Researcher: The target is the serine/threonine-protein kinase RsbW from Rhodococcus.

Target sequence: MVLRCSSFRVIVTARAAKGAERAALGIHRSAERMAETGVNKVSARPQSTTELRVEAARDQLPIIRAVARTLAHRRGFLLTEIADITRAVDEVGAALIDAATLGSPLRCSFEVSGSAFLLTTAVTSHRGLPRYPGARWRSLEALTDRVLTTDLLGESSGEREVVVAFIKQRRGRR

Starting binder: LKITVDFPVNKDGMSPAEEALKETFREEVVELVRAAAADDDDDDVPAKKRRIPRLLVRAFRRYVRAVEEEEEEERR

Modelled complex:
Amino acid sequence: MVLRCSSFRVIVTARAAKGAERAALGIHRSAERMAETGVNKVSARPQSTTELRVEAARDQLPIIRAVARTLAHRRGFLLTEIADITRAVDEVGAALIDAATLGSPLRCSFEVSGSAFLLTTAVTSHRGLPRYPGARWRSLEALTDRVLTTDLLGESSGEREVVVAFIKQRRGRR
Amino acid sequence: LKITVDFPVNKDGMSPAEEALKETFREEVVELVRAAAADDDDDDVPAKKRRIPRLLVRAFRRYVRAVEEEEEEERR
């Protein structure tokens, strides 16, 4: 059942562009920047983002849970939704702690905008995330509305930037 | 520079709204990675390695919001 995999995967490998290609990409950047300027002008407010950096260790999970609970409570999430969020914090945190290179911090970014609670967590890792996540990822999918994982590998260090993000929607509030 | 992006879908596949918007999201991911590769910074610079996933997560949030808007349209 779960073996058939329901994930949508995008793999991109990119290299530095030459001068002519840079000019073309510069045009794309200009168009992209114009669109972002409109968003930044009106809706992209930095105060909706909270960042937290802790040791990648299980005894730090209660701190992350406390921040997540406080932010979700202030925005009117239901107690059942907050419970789901805090369990999702445990699932993501445990997975990233297990994947983290010794000495890597666990970096967290919380964003609550509209009806959506977004948590982004990241570590530096040599191992990466498992291709077929186990029961932990199935739990994360059951607790949340959307999950994104990324695994970014540069060319020379062998170190990966591993990021897991989830979104929990507030459904009991208008 | 190599990036793998995964997000699970339910067992029955993507919803109609998700199907309608997934290609736009994929194109945005590809464009973000290509722009980052054209950047003068070394691919292994920690700030660059953190910036790219941050931008991808914002694109992901826009995708999720667009799906919700399409579903809300059905409720009217």

Modeller: All structures and binding outcomes here are predictions from modelled complexes, not measurements.

Researcher: Is arginine in place of the binder's Glu31 beneficial?

Modeller: Yes, predicted binding improves, and this becomes the working design. Neither side chain at this first-helix position keeps a target contact, so the contacts don't explain the gain.

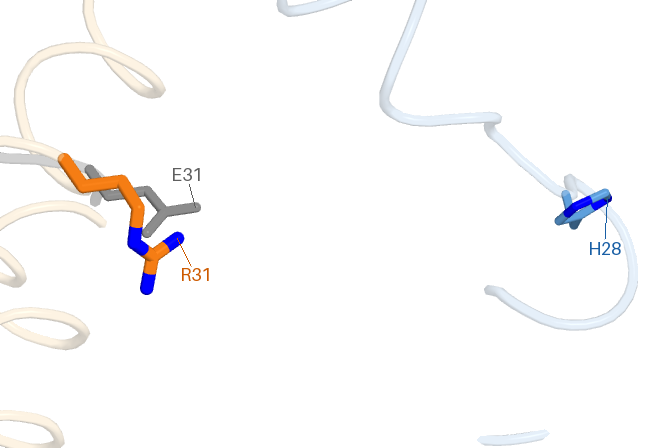
Arginine replacing Glu31 near target His28, with old side chains gray, new ones orange and target residues blue. Throughout, dashed lines are the polar contacts of just the one model drawn; the description keeps to bonds found in a majority of the models.

Researcher: Do isoleucines in place of Val9, Val29 and Val67, with valine in place of Phe60, compromise binding?

Modeller: Yes, severely in the prediction, which finds no reliable pose. Phe60, on the second helix, lies against target Arg146, Val147, Leu148 and Ile167. Valine may be too small for that patch, but no change is isolated.

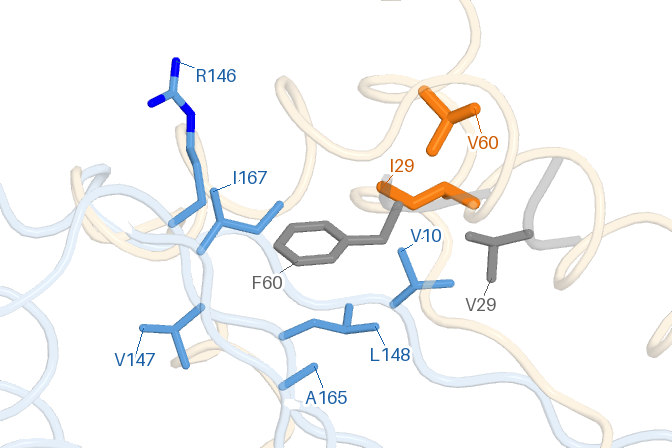
Val60 and Ile29 overlaid on the earlier pose, with target Val10, Leu148 and Ile167.

Researcher: How is affinity affected by isoleucine in place of Val9, valine for Asp39, glutamate for Lys49 and phenylalanine for Leu56?

Modeller: Predicted affinity falls sharply, again without a dependable pose. Lys49 hydrogen-bonds to the backbone of target Glu159, where glutamate could be repelled. Ile9, in the binder's strand, recurs from the last round and is also suspect.

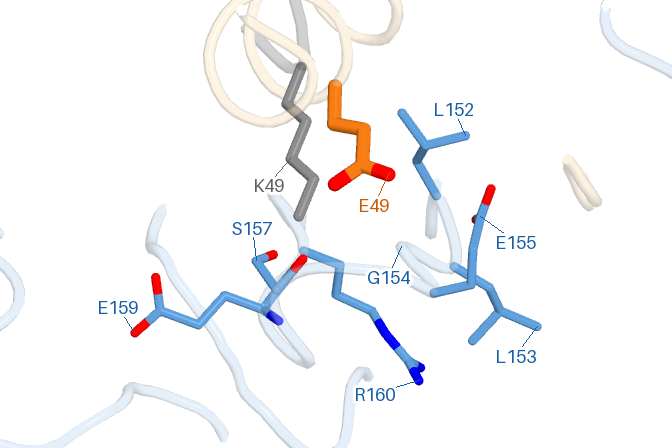
Glutamate replacing Lys49 near target Leu152 and Glu159.

Researcher: Characterise the outcome of glutamate in place of Lys11, asparagine for Val33, isoleucine for Ala38 and tyrosine for Pro53.

Modeller: Modelled binding is greatly impaired, and placement is uncertain. Pro53 rests against target Leu152 and Val163, where tyrosine may be too bulky. Asparagine also puts a polar group where Val33 meets target Val12.

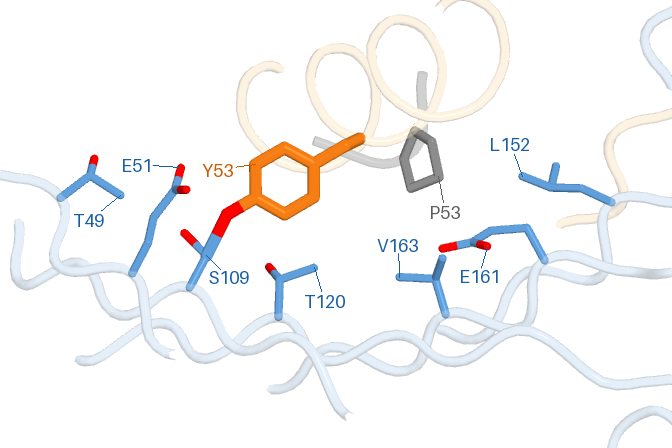
Tyrosine replacing Pro53 near target Leu152 and Val163.

Researcher: Would glutamate in place of Arg34 and arginine in place of Lys49 improve our hit?

Modeller: Yes, an improvement is predicted, and both carry forward. Arg49 keeps lysine's contact with target Leu152, hydrogen-bonds to target Ser157 and forms a salt bridge with target Glu159. Its broad, positive tip plausibly suits that acidic area. Position 34 has no lasting contact either way, but may contribute.

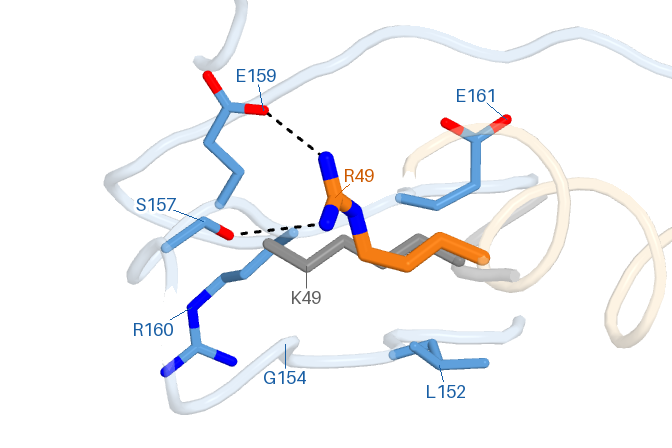
Arginine replacing Lys49 beside target Leu152, Ser157 and Glu159.

Researcher: Is it beneficial to put arginine in place of Lys2, glutamate for Phe7, and serines for Pro8 and Val33?

Modeller: No, it is predicted to be highly detrimental, and the pose shifts. Glu7 gains a salt bridge with target Arg146 but loses phenylalanine's backbone pairing with target Phe8. Ser8 hydrogen-bonds to target Glu141, while Ser33 lets go of target Val12. The polar gains apparently cannot cover the losses.

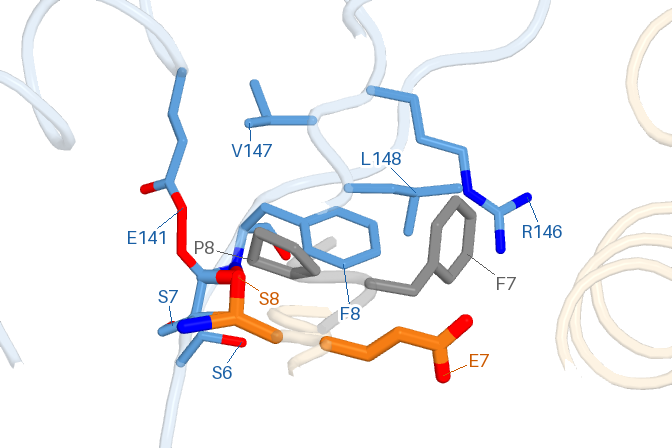
Glu7 and Ser8 replacing Phe7 and Pro8, near target Phe8, Glu141 and Arg146.

Researcher: Does histidine in place of Pro8, with methionine for Val9, tyrosine for Lys22 and alanine for Pro53, compromise binding?

Modeller: No, predicted binding improves, and all four join the working design. Unlike proline, histidine has a backbone NH to donate, and His8 pairs with target Val147. Binder Asn10 now pairs with target Asp145, and Met9 with target Ser6, so longer strand pairing may explain the gain. Met9 also reaches target Arg146, Tyr22 lies against target Phe8, and Ala53 only grazes proline's former partners. No change earns the credit alone.

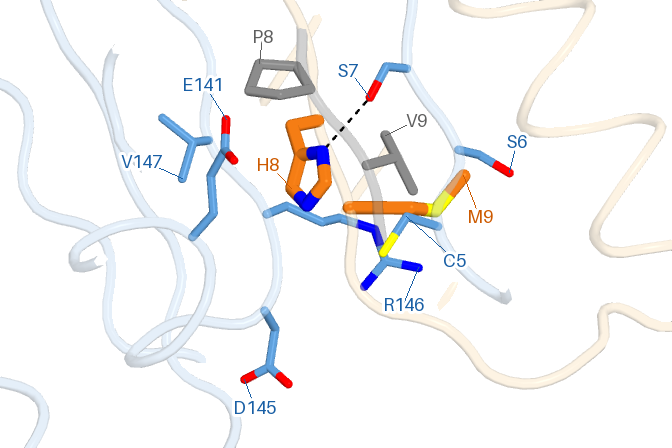
His8 and Met9 replacing Pro8 and Val9, near target Ser6, Arg146 and Val147.

Researcher: What happens to affinity with arginine in place of Lys11, isoleucine for Phe60, and tyrosines for Phe25 and Val67?

Modeller: Predicted affinity drops steeply. Ile60 loses target Arg146 and Ile167, and position 25 moves from target Phe8 to Leu148. The pose shifts, with the binder's strand taking different backbone partners, perhaps because those aromatic anchors are disturbed.

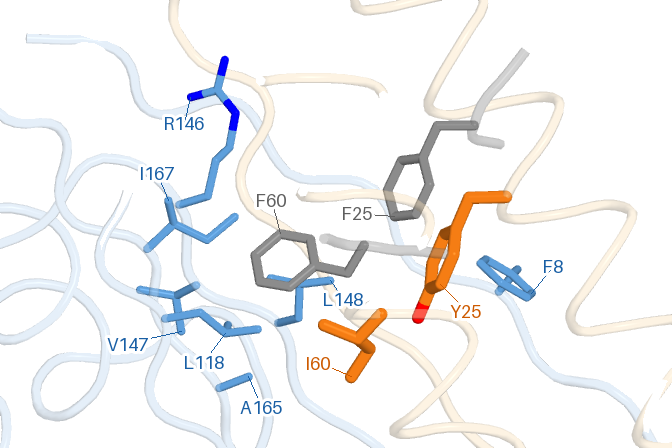
Ile60 and Tyr25 replacing phenylalanines, near target Phe8, Leu148 and Ile167.

Researcher: What is the outcome of arginine in place of Lys2 and glutamate in place of Val64?

Modeller: Modelled binding is essentially unchanged, so the working design stays. Arg2 pairs with target Leu153 as lysine does. Glu64, on the second helix, keeps valine's contact with target Ile167 and adds a salt bridge to target Arg146, without evident benefit.

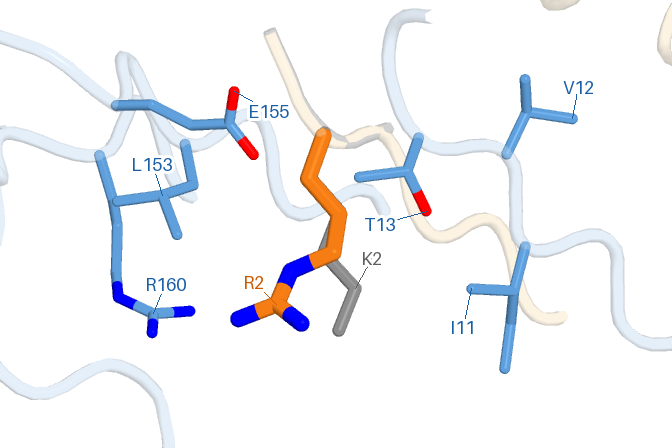
Arginine replacing Lys2 near target Leu153 and Glu155.

Researcher: Would arginine in place of Lys2 with aspartate in place of Tyr63 improve our hit?

Modeller: No, a large setback is predicted. Arg2 keeps its pairing, while position 63 trades a ring lying against target Arg146 for a salt bridge to it. The ring's cover probably matters more than the charge.

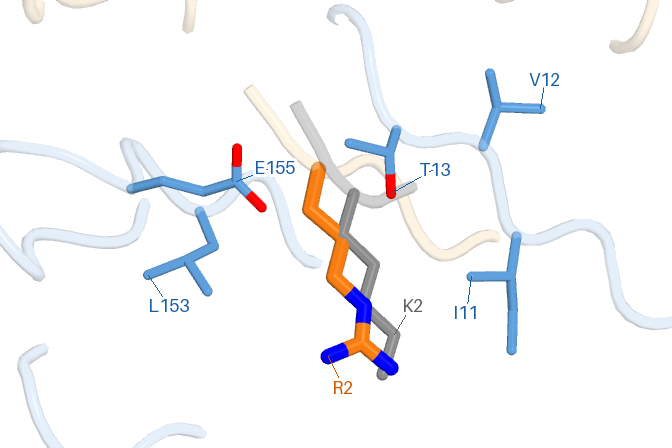
Arginine replacing Lys2 beside target Thr13, Leu153 and Glu155.

Researcher: Is arginine in place of Lys2 beneficial alone?

Modeller: No, it is inconsequential in the prediction and isn't kept. Both residues touch target Leu153 and pair with its backbone. That points to Asp63 as the cause of the previous setback.

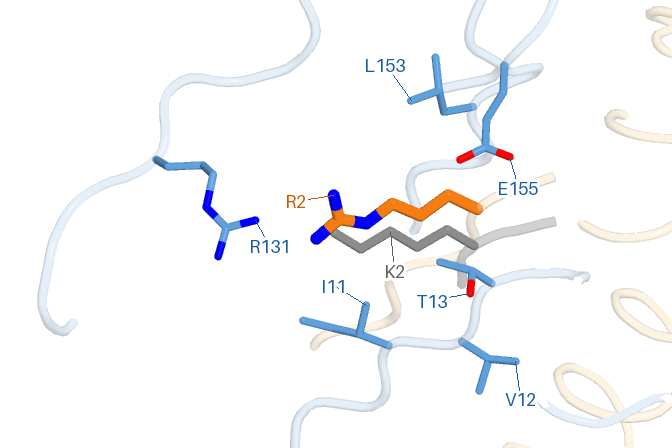
Arginine replacing Lys2 near target Ile11 and Leu153.

Researcher: Do glutamine in place of Lys2, leucines for Thr4 and Ile52, and isoleucine for Phe60 compromise binding?

Modeller: Yes, predicted binding weakens. The pose moves: position 4 pairs with target Leu153 instead of Asp151, displacing position 2. Leu52 still touches target Leu152, but Ile60 loses target Arg146, Ala165 and Ile167. Both variants with Ile60 slip, though neither isolates it.

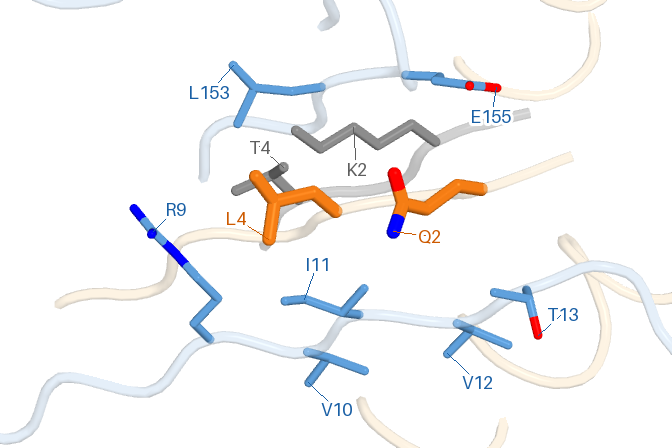
Gln2 and Leu4 near target Ile11 and Leu153, with the old binder overlaid on the new pose.

Researcher: How does glutamate in place of Val64 alone affect affinity?

Modeller: It has no discernible effect on predicted affinity, so valine stays. Glu64 forms a salt bridge with target Arg146 and a hydrogen bond with target Gln169. The cost of stripping water from its charge may cancel those gains.

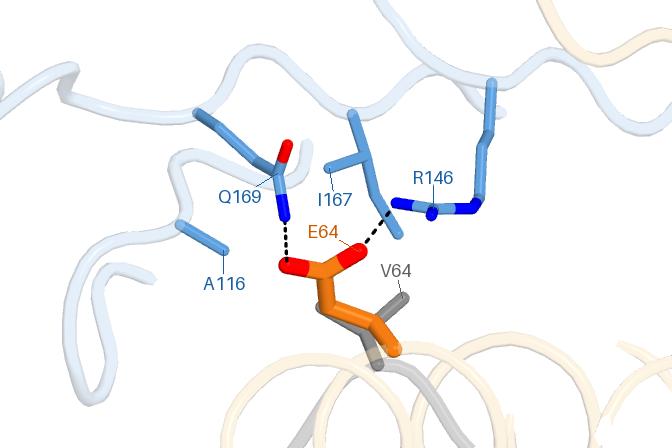
Glutamate replacing Val64 among target Ala116, Arg146, Ile167 and Gln169.

Researcher: Characterise the outcome of valines in place of Phe7 and Leu56, isoleucine for Ala38 and glycine for Arg51.

Modeller: Modelled binding is impaired. Val7 keeps its backbone pairing but loses the ring's contacts with target Phe8, Arg146 and Leu148. Val56 only brushes target Thr150, and Gly51 gives up a salt bridge with target Glu32. Any of these losses could contribute.

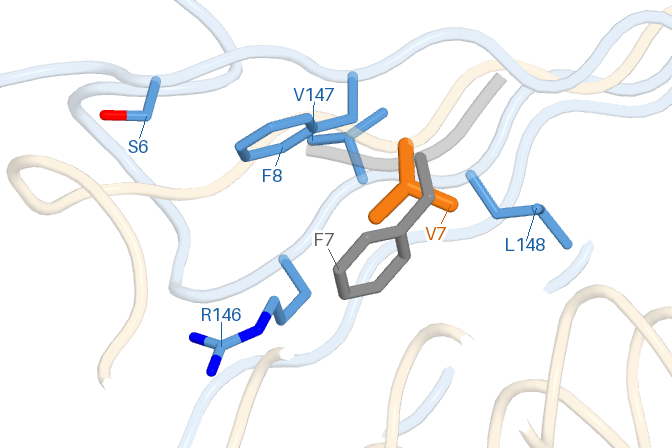
Valine replacing Phe7 near target Phe8, Arg146 and Leu148.

Researcher: Would phenylalanine in place of His8, serine for Val33, asparagine for Asp39 and threonine for Asp40 improve our hit?

Modeller: No, it is a lateral move in the prediction and isn't adopted. Like histidine, the new phenylalanine touches target Glu141 and pairs with target Val147, suggesting the backbone matters more than which ring it carries. Ser33 still meets target Val12, and loop positions 39 and 40 make no lasting contact.

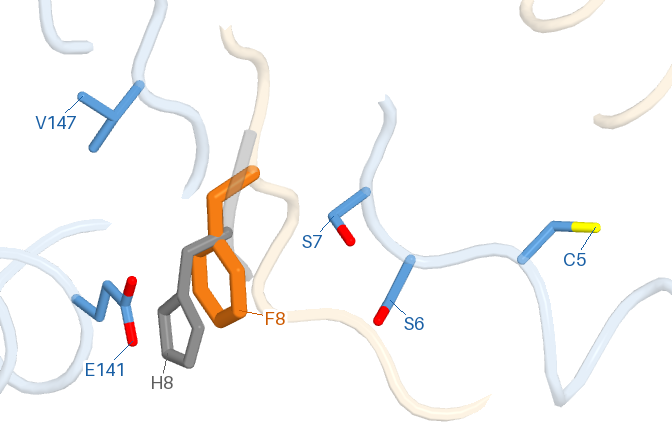
Phenylalanine replacing His8 near target Glu141 and Val147.

Researcher: Is arginine in place of Lys2 with methionine in place of Phe60 beneficial?

Modeller: No, it is predicted to be detrimental. Met60 keeps target Leu148 and Ala165 but loses Leu118, Arg146 and Ile167. Arg2 now pairs with target Glu155, but as it is neutral alone, the missing ring is the likelier cause.

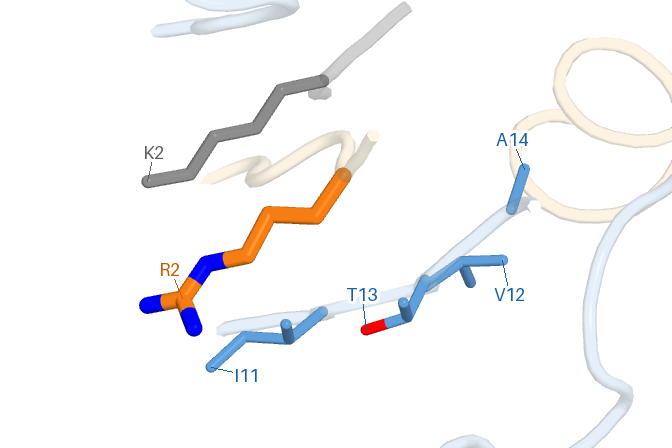
Arginine replacing Lys2 near target Ile11 and Thr13, with the old binder overlaid on the new pose.

Researcher: Which design is best overall?

Modeller: The working design from round seven, carrying His8, Met9, Tyr22, Arg31, Glu34, Arg49 and Ala53. It has a confidently modelled interface and is predicted to bind far better than the start.

Final binder: LKITVDFHMNKDGMSPAEEALYETFREEVVRLVEAAAADDDDDDVPAKRRRIARLLVRAFRRYVRAVEEEEEEERR

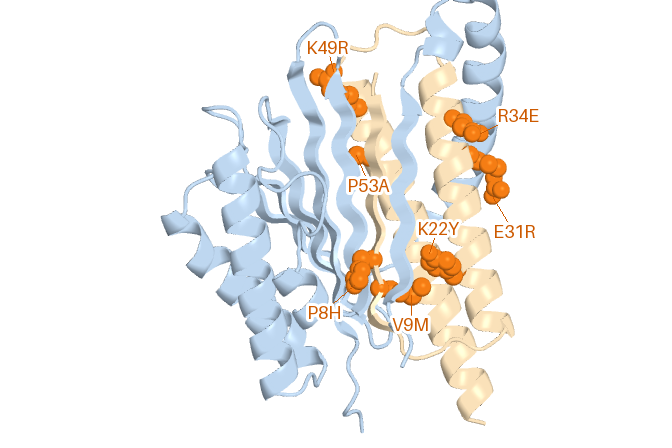
The final complex, target pale blue and binder pale orange, with changed side chains as orange spheres.

Researcher: What does this target want from a binder?

Modeller: The predictions favor a strand, binder residues 1 to 10, paired on both edges with the target's strands, with a backbone NH available at position 8. They favor aromatic rings at binder positions 7, 60 and 63, around target Arg146 and the hydrophobic surface of target Phe8, Leu118, Leu148 and Ile167. A positive side chain at binder position 49 appears to suit target Glu159.

They argue against shrinking those rings or trading them for salt bridges and, less certainly, against glutamate at binder position 49, bulk at 53 or isoleucine at 9. Binder positions 2 and 64 tolerate arginine and glutamate respectively, without predicted gain.